# A nanobody interface with a Bacillota protein-arginine (tyrosine) phosphatase

The starting design is a 126-residue nanobody modelled against a protein-arginine (tyrosine) phosphatase from Bacillota.

Target sequence: MNILFVCTGNTCRSPMAQALLEEVAKEKGLDIKVKSAGIFALDGQEASKNAIEVLKSEGIDLRDHRARIIYRDLLEEADLILTMGISHKRVLLSKFDFIQGKIYTLKEYAYGKEEDIDDPFGGDIQAYDKAKVEIKEALKEMVKQWK

Starting design: QVQLVESGGGLVQPGGSLRLSCAASGFSFLTYKYYKMGWFRQAPGQGLEAVAAINGNDGRTYYADSVKGRFTISRDNSKNTLYLQMNSLRAEDTAVYYCAAALLRTGRVRTWSFYWGQGTLVTVSS

This is the structural model for those sequences.
């Protein structure tokens, strides 16, 4: 099962989501592959300092993350596309009809509520921690649905 | 109200060059805190492909592998205009090219707004 997380720059929310879900998959022995990308990512850009810092408390080293711009083949190979925000979902749907049955916001997929994970970009460590907690709780709910 | 207007498309022979322009209004490259801009293209019967992008705050760039070494994204902050210089054009570069912008909006919730031009057709044919 191939899962793709999407945000704008692939330096804040979607790298955290990818890393947190990879850790859960390892713990629970889930047969999933997780990737992340950004609609306006600069390929090779590192995760933000604050994203790296807040993931340390989860025992996760995000320093090796490299940003990836979204492209058609990533969307095609994904079985499930989870966007950090509503605007990401709308942009991808407006440009790629074929994803219509497999794209959701993370909160929509986890809780049935089409909502954003608040973007911590340009914010302080507390904003990143809040985003991390929101993502972690949504992923926990999402994994419960997989049996 | 953000608007993006592309120009510079047309018919060009293989191996030729073309320069696309995107005049932006409704925000300033000089003063807007966090924004990104880029060029996307859509060939007939194909999905949208990212071609090149630039980060507004630090000027870092991205290029698709298919265009590296041939295309150059740049901007003129005084003219509020984004450019795509396309050299060594190939038939497979034939597409409608879209200028796009992502602007980080701040308020109760920080969110990105996305804006698209109407597109400009580039045809590479002998």
């Amino acid at each position: 099962m191939n899962i793709l997380f999407v945000c704008t720059g692939n330096t804040c929310r979607s790298p955290m989501a990818q890393a947190l879900l990879e850790e859960v998959a390892k713990e629970k022995g889930l047969d999933i592959k997780v990737k992340s990308a950004g609609i306006f990512a600069l390929d090779g850009q590192e995760a933000s300092k604050n994203a790296i810092e807040v993931l340390k408390s989860e025992g996760i080293d995000l320093r090796d993350h490299r940003a990836r711009i979204i492209y058609r083949d990533l969307l095609e190979e994904a079985d499930l596309i989870l966007t950090m925000g509503i605007s990401h979902k709308r942009v991808l749907l407006s440009k790629f009809d074929f994803i219509q049955g497999k794209i959701y916001t993370l909160k929509e997929y986890a809780y049935g509520k089409e909502e954003d994970i608040d973007d911590p970009f340009g914010g302080d460590i507390q904003a990143y921690d809040k985003a991390k907690v929101e993502i972690k709780e949504a992923l926990k709910e999402m994994v419960k649905q997989w049996k | 109200q953000v608007q993006l207007v592309e120009s510079g498309g047309g018919l060009v022979q293989p191996g030729g060059s073309l320069r696309l322009s995107c005049a932006a209004s409704g925000f300033s490259f000089l003063t807007y805190k966090y924004y990104k801009m880029g060029w996307f293209r859509q060939a007939p019967g194909q999905g949208l492909e990212a071609v090149a992008a630039i980060n507004g705050n630090d000027g870092r760039t991205y290029y698709a592998d298919s265009v590296k070494g041939r295309f150059t994204i740049s901007r003129d902050n005084s003219k509020n205009t984004l450019y795509l210089q396309m050299n060594s054009l190939r038939a497979e570069d034939t597409a409608v090219y879209y200028c796009a912008a992502a602007l980080l909006r701040t308020g109760r919730v920080r969110t990105w707004s996305f804006y698209w031009g109407q597109g400009t057709l580039v045809t590479v044919s002998s």

Numbering is sequential along each chain and follows no antibody scheme. The binder's three variable loops, CDR1, CDR2 and CDR3, all meet the target. CDR1 reaches target Thr8, Phe40, Phe121 and Gly122, while CDR2 lies around target Leu42. CDR3 spans target Phe40, the helix bearing Ser87 and the loop containing Asp119. The binder's framework rests against target residues including Ile69, Lys95 and Phe96.

Structures and outcomes alike are computational: a prediction, not an assay, decides each comparison. Every trial starts from the best design so far, called the working design.

## CDR1 beside target Phe121

Trial 1 changes binder Tyr34, which lies against target Phe121 and Gly122, to Asn. Our model estimates that this diminishes binding. The variant cannot be placed reliably, so its contacts are unknown, but a short amide may cover this surface less well than a ring.

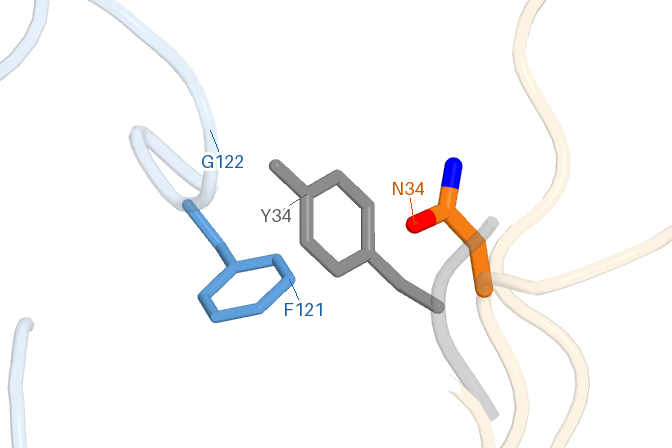
Binder Tyr34 to Asn, with the old side chain gray, the new one orange, and target Phe121 and Gly122 blue. Throughout, dashed lines are the polar contacts of just the one model drawn; a bond that most other predictions lack is treated as absent in the text.

Trial 2 changes the same Tyr34 to Gly, removing the side chain beside target Phe121 and Gly122. This substitution is predicted to weaken binding. Again no dependable structure emerges, although both results fit a preference for a broad side chain here.

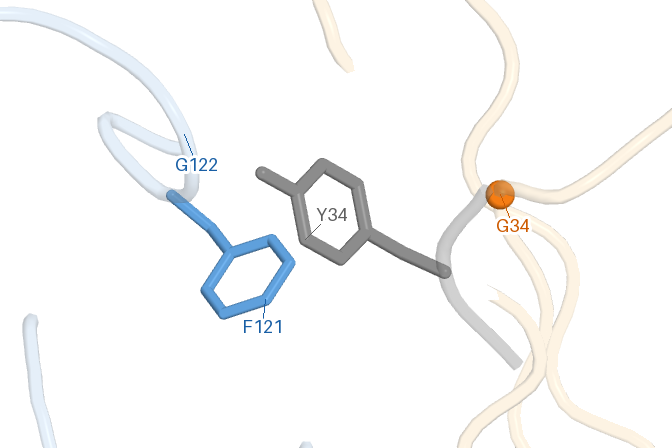
Binder Tyr34 to Gly beside target Phe121 and Gly122.

## CDR3 and CDR1 around target Thr8

Trial 3 changes binder Trp112 to His. The tryptophan rests on target Thr8 and hydrogen-bonds to Thr8 and Asp119, while its backbone bonds to target Ser87. The expectation is that histidine greatly weakens binding. Its placement is uncertain; perhaps the smaller ring cannot combine packing and hydrogen bonding as the indole does.

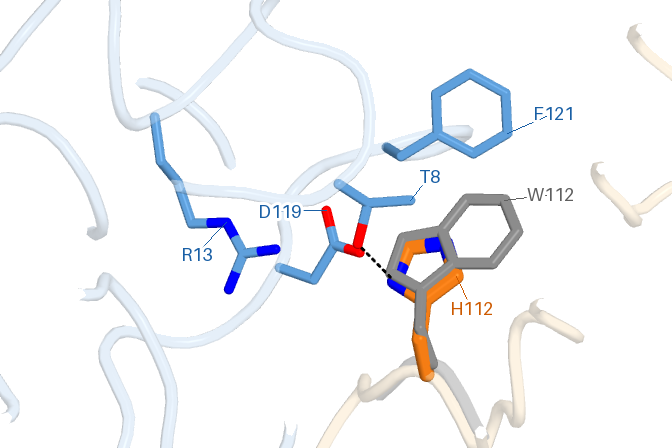
Binder Trp112 to His among target Thr8, Arg13, Asp119 and Phe121.

Trial 4 changes Trp112 to Ser, putting a small hydroxyl group in place of the indole that meets target Thr8 and Asp119. The prediction suggests poorer binding. Lost bulk is a plausible cause, but without a trustworthy structure it is unclear why serine costs less than histidine.

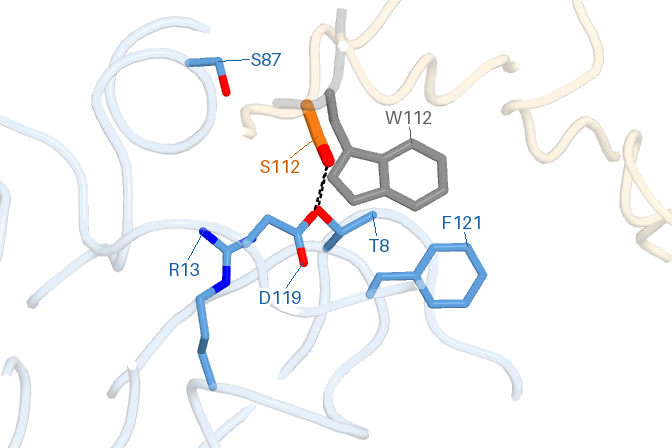
Binder Trp112 to Ser among target Thr8, Arg13, Ser87, Asp119 and Phe121.

Trial 5 combines binder Lys36 to Arg, Thr106 to Asn and Trp112 to Ser. Lys36 touches target Thr8 and Phe40, Thr106 has no consistent partner, and Trp112 bridges target Thr8, Ser87 and Asp119. Our model estimates diminished binding, and the new contacts are unresolved. Ser112 is unfavorable alone, so the other substitutions cannot be judged.

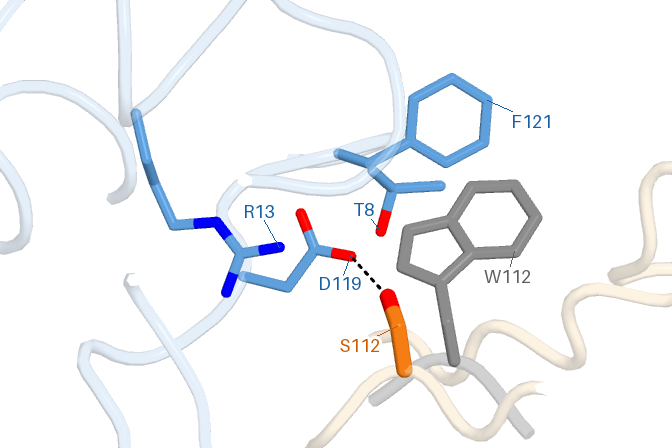
Binder Trp112 to Ser, one substitution in this trial, with target Thr8, Arg13, Asp119 and Phe121.

Trial 6 changes binder Lys36, the neighbor of target Thr8 and Phe40, to Tyr. This substitution is predicted to strengthen binding and enters the working design. Tyrosine keeps both contacts and adds target Leu42. A flat ring probably suits this largely nonpolar patch better than a flexible, charged chain.

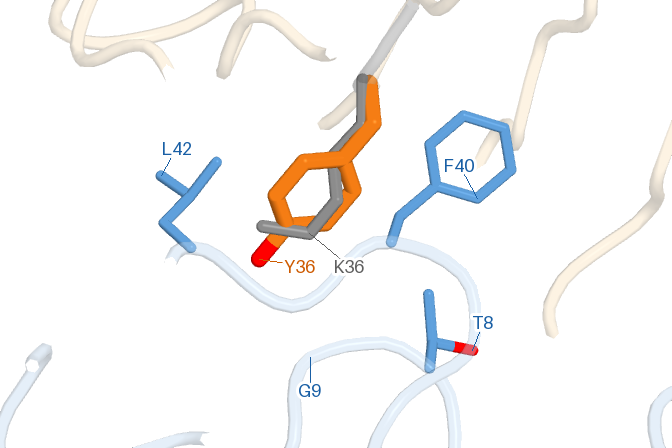
Binder Lys36 to Tyr with target Thr8, Gly9, Phe40 and Leu42.

Trial 7 changes the new Tyr36, which spans target Thr8, Phe40 and Leu42, to Thr. Binding is expected to weaken sharply. Threonine reaches only target Phe40. Elsewhere, binder Tyr34 loses target Gly122, binder Trp112 loses target Phe121, and binder Thr111 loses its hydrogen bond to target Asp116. The ring may therefore help seat neighboring residues too.

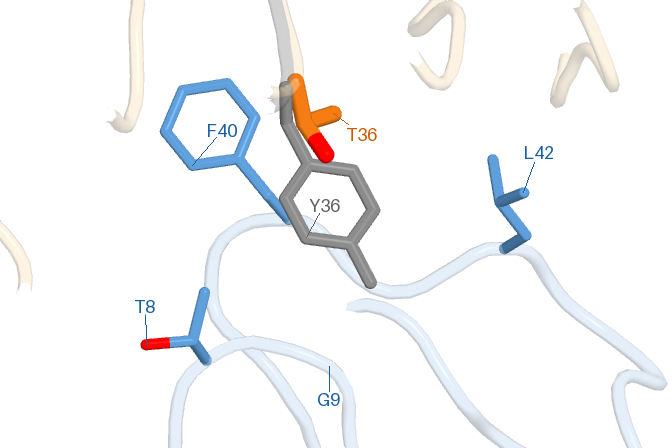
Binder Tyr36 to Thr with target Thr8, Gly9, Phe40 and Leu42.

## CDR3 along the target's Asp119 loop

Trial 8 changes binder Arg110 to Val. In the working design, the arginine shares a backbone-to-backbone hydrogen bond with target Asp119 and also bonds to the backbone of target Phe121. The variant is a much weaker predicted binder than the working design. Valine only grazes Asp119, and binder Phe114 loses target Thr8. Its side chain cannot donate hydrogen bonds, and its branching may disturb the backbone pairing.

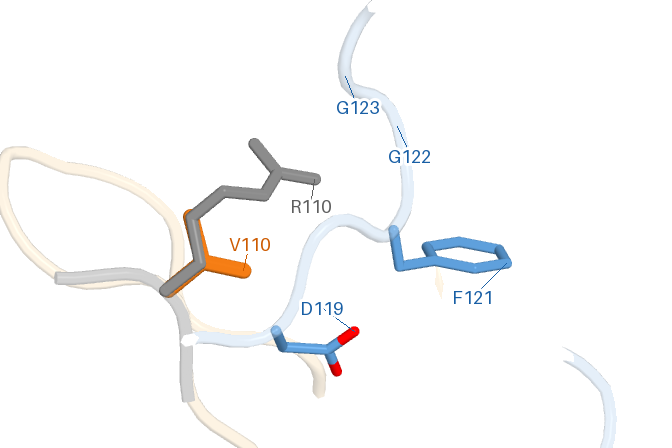
Binder Arg110 to Val beside target Asp119, Phe121, Gly122 and Gly123.

Trial 9 changes binder Trp112 to Asn. The tryptophan now lies against target Thr8 and Phe121 and bonds to Ser87 and Asp119. The calculation suggests poorer binding. Yet asparagine hydrogen-bonds to target Thr8, Arg13 and Asp119 and keeps the backbone bond to Ser87. Binder Arg110 also gains bonds to the target backbone at Asp119 and Pro120, though binder Tyr34 loses target Gly122. Extra hydrogen bonds apparently do not repay the lost aromatic packing, perhaps because polar groups must shed water to form them.

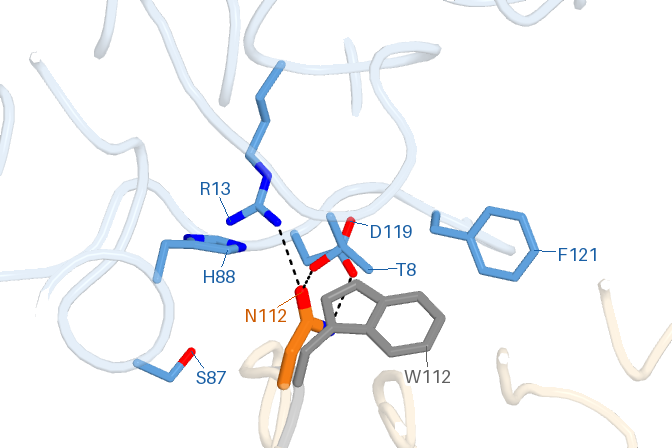
Binder Trp112 to Asn among target Thr8, Arg13, Ser87, His88, Asp119 and Phe121.

## Around target Phe40

Trial 10 changes binder Ala100, which touches target Phe40, to Val. Our model estimates that binding declines. Valine keeps that contact and binder Ala53 gains one with the same ring, but binder Phe114 loses target Thr8. The added bulk may shift an already close fit.

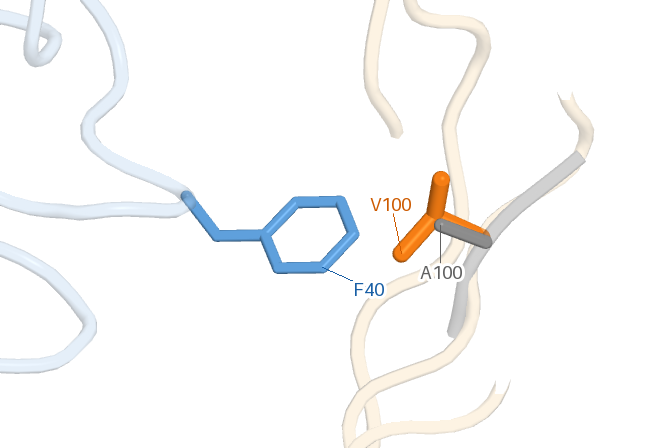
Binder Ala100 to Val beside target Phe40.

Trial 11 changes binder Tyr36, in contact with target Thr8, Phe40 and Leu42, to Ile. This substitution is predicted to weaken binding greatly. Isoleucine retains only target Phe40, and binder Trp112 loses target Phe121, although binder Arg110 gains a bond to the backbone of target Asp119. Hydrophobicity alone seems insufficient: like threonine, isoleucine lacks tyrosine's reach and flat face.

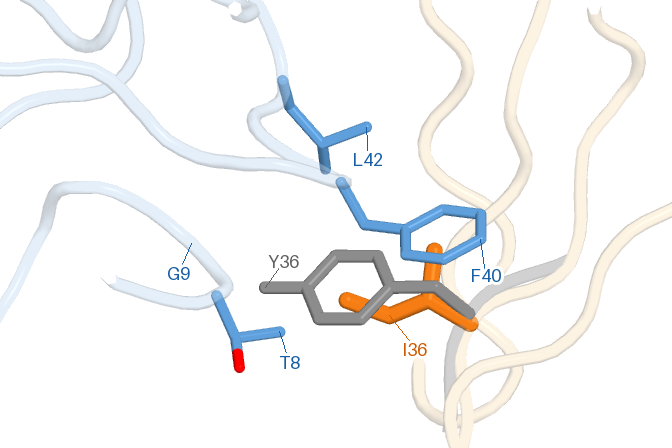
Binder Tyr36 to Ile with target Thr8, Gly9, Phe40 and Leu42.

## The target loops bearing Asp116 and Gln45

Trial 12 changes binder Thr111, which hydrogen-bonds to target Asp116, to Pro. The expectation is far weaker binding. Proline merely brushes Asp116, while binder Arg60 loses target Gln45 and binder Phe114 loses target Thr8. Proline has neither a hydroxyl nor a backbone NH to donate, and its rigidity may reshape CDR3.

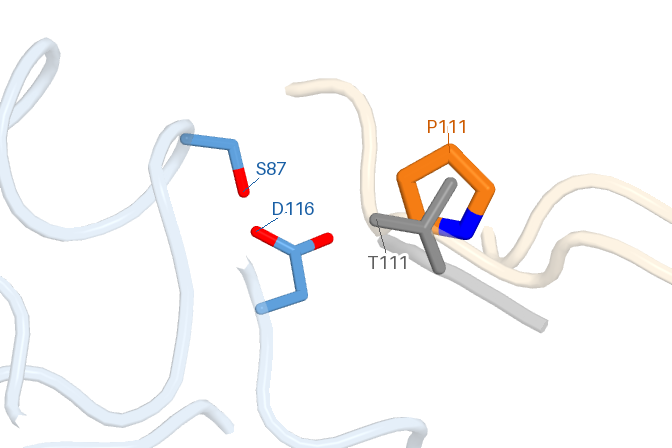
Binder Thr111 to Pro near target Ser87 and Asp116.

Trial 13 changes binder Arg60, which leans on target Gln45, to Ser. The variant is predicted to bind about as well as the working design, which keeps Arg60. Serine makes only glancing contact with target Leu42, suggesting that the Gln45 contact contributes little.

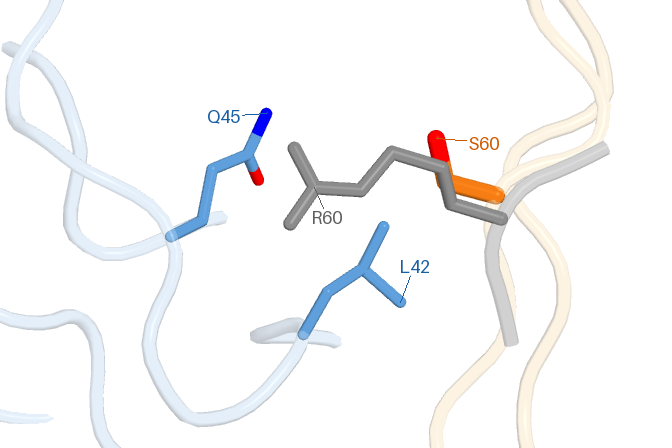
Binder Arg60 to Ser near target Leu42 and Gln45.

Trial 14 combines binder Tyr34 to Asn, Arg60 to Gly and Arg110 to Val. On the target, the tyrosine meets Phe121 and Gly122, the first arginine meets Gln45, and the second bonds to Asp119 and Phe121. The prediction suggests much poorer binding. The replacements only skim target Phe121, Leu42 and Asp119, respectively. The earlier single substitutions point to positions 34 and 110 as the likely causes.

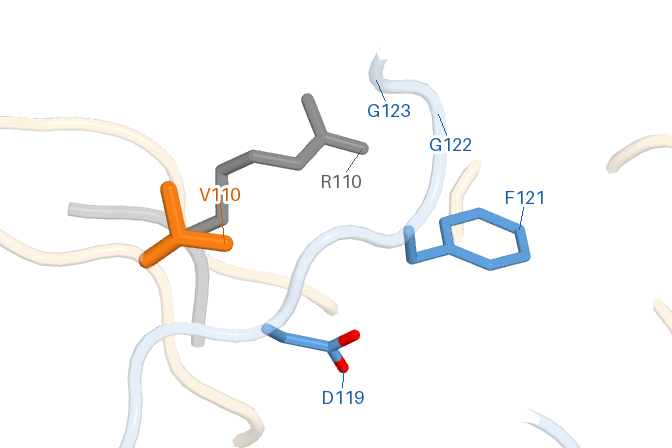
Binder Arg110 to Val, one substitution in this trial, with target Asp119, Phe121, Gly122 and Gly123.

## The surface from target Leu42 to Val91

Trial 15 combines binder Ala53 to Leu, Ala101 to Ile and Phe114 to Ile. Both alanines graze target Phe40, and Ala53 also grazes target Leu42. Phe114 covers target Thr8, Ile39, Phe40, Ser87, His88 and Val91. Our model estimates that the combination boosts binding, and all three substitutions join the working design.

Leu53 settles against target Phe40 and Leu42, Ile101 still scarcely reaches the target, and Ile114 keeps only target Phe40 and Val91. Binder Arg110 gains a bond to the backbone of target Asp119, while binder Thr111 trades its hydrogen bond with target Asp116 for packing. Better filling by leucine is a plausible explanation, but it is not tested alone.

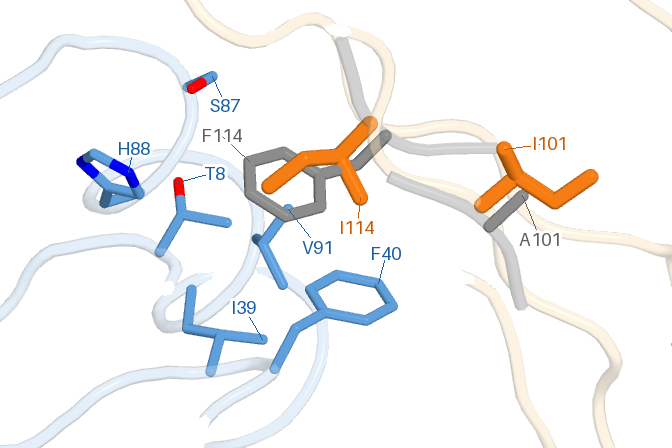
Binder Phe114 to Ile and Ala101 to Ile with target Thr8, Ile39, Phe40, Ser87, His88 and Val91.

Trial 16 combines binder Tyr34 to His, Tyr36 to Glu and Ala100 to Leu. Here Tyr34 touches target Phe121 and Gly122, Tyr36 touches target Thr8 and Phe40, and Ala100 touches target Phe40. The variant is a weaker predicted binder than the working design.

His34 keeps only target Phe121, and Glu36 and Leu100 meet only target Phe40. Contacts appear elsewhere: the binder's own Phe40 meets target Ile39, binder Gln42 bonds to the backbone of target Lys95, and the backbone of binder Ile114 bonds to target Ser87. A charge beside a nonpolar ring may be costly, but the substitutions' effects cannot be separated.

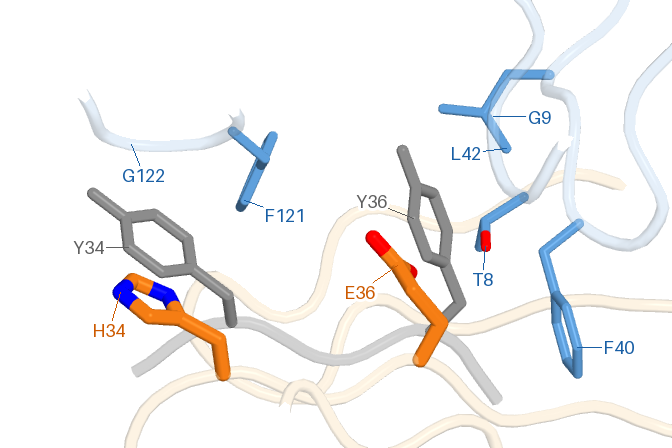
Binder Tyr36 to Glu and Tyr34 to His with target Thr8, Gly9, Phe40, Leu42, Phe121 and Gly122.

Trial 17 changes binder Ile114, which touches target Phe40 and Val91, back to Phe. The calculation suggests better binding, and the substitution is kept. The ring regains target Thr8, Ile39, Ser87 and His88, although binder Val109 and Thr111 lose their packing against target Asp118 and Asp116, respectively. Its wider coverage probably explains the gain, which implies that trial 15 succeeds despite Ile114. A favorable combination can conceal an unfavorable member.

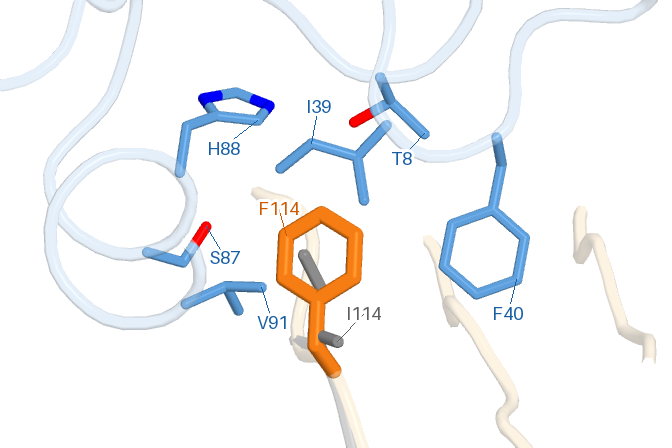
Binder Ile114 to Phe with target Thr8, Ile39, Phe40, Ser87, His88 and Val91.

## The whole interface

The best design comes from trial 17 and carries Lys36 to Tyr, Ala53 to Leu and Ala101 to Ile. It is predicted to bind far better than the starting design, and its interface is modelled with confidence.

Final design: QVQLVESGGGLVQPGGSLRLSCAASGFSFLTYKYYYMGWFRQAPGQGLEAVALINGNDGRTYYADSVKGRFTISRDNSKNTLYLQMNSLRAEDTAVYYCAIALLRTGRVRTWSFYWGQGTLVTVSS

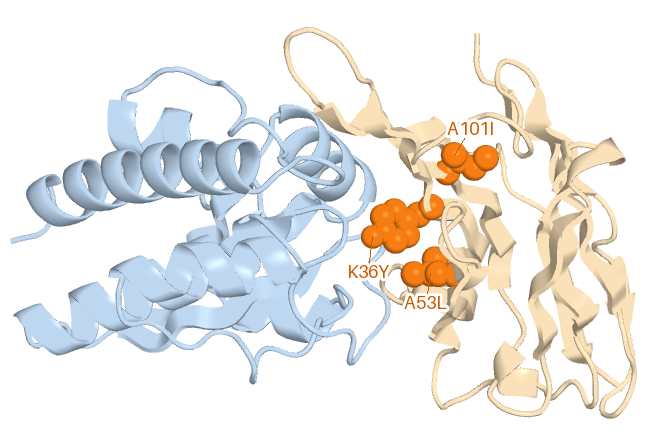
The final complex, with the target pale blue, the binder pale orange, and side chains that differ from the start as orange spheres.

The predictions favor broad aromatic side chains around target Thr8 and Phe40: binder Tyr36 extending to target Leu42, and binder Phe114 reaching the target helix from Ser87 to Val91. Nearby, binder position 100 does better as a small alanine than as valine. Leu53 and Ile101 are favored as a pair, with leucine making the clearer nonpolar contact.

Along the target's Asp119 loop, the predictions favor packing combined with well-placed hydrogen bonds. Binder Tyr34 covers target Phe121 and Gly122, binder Trp112 supplies both bulk and a donor, and binder Arg110 engages the target backbone. Binder Arg60 appears more tolerant, accepting serine with little change.

The substitutions to avoid, on these predictions, are smaller side chains at binder positions 34, 36, 112 and 114, valine at 110, and proline at 111. At position 112 in particular, added hydrogen bonds are not predicted to make up for a lost ring.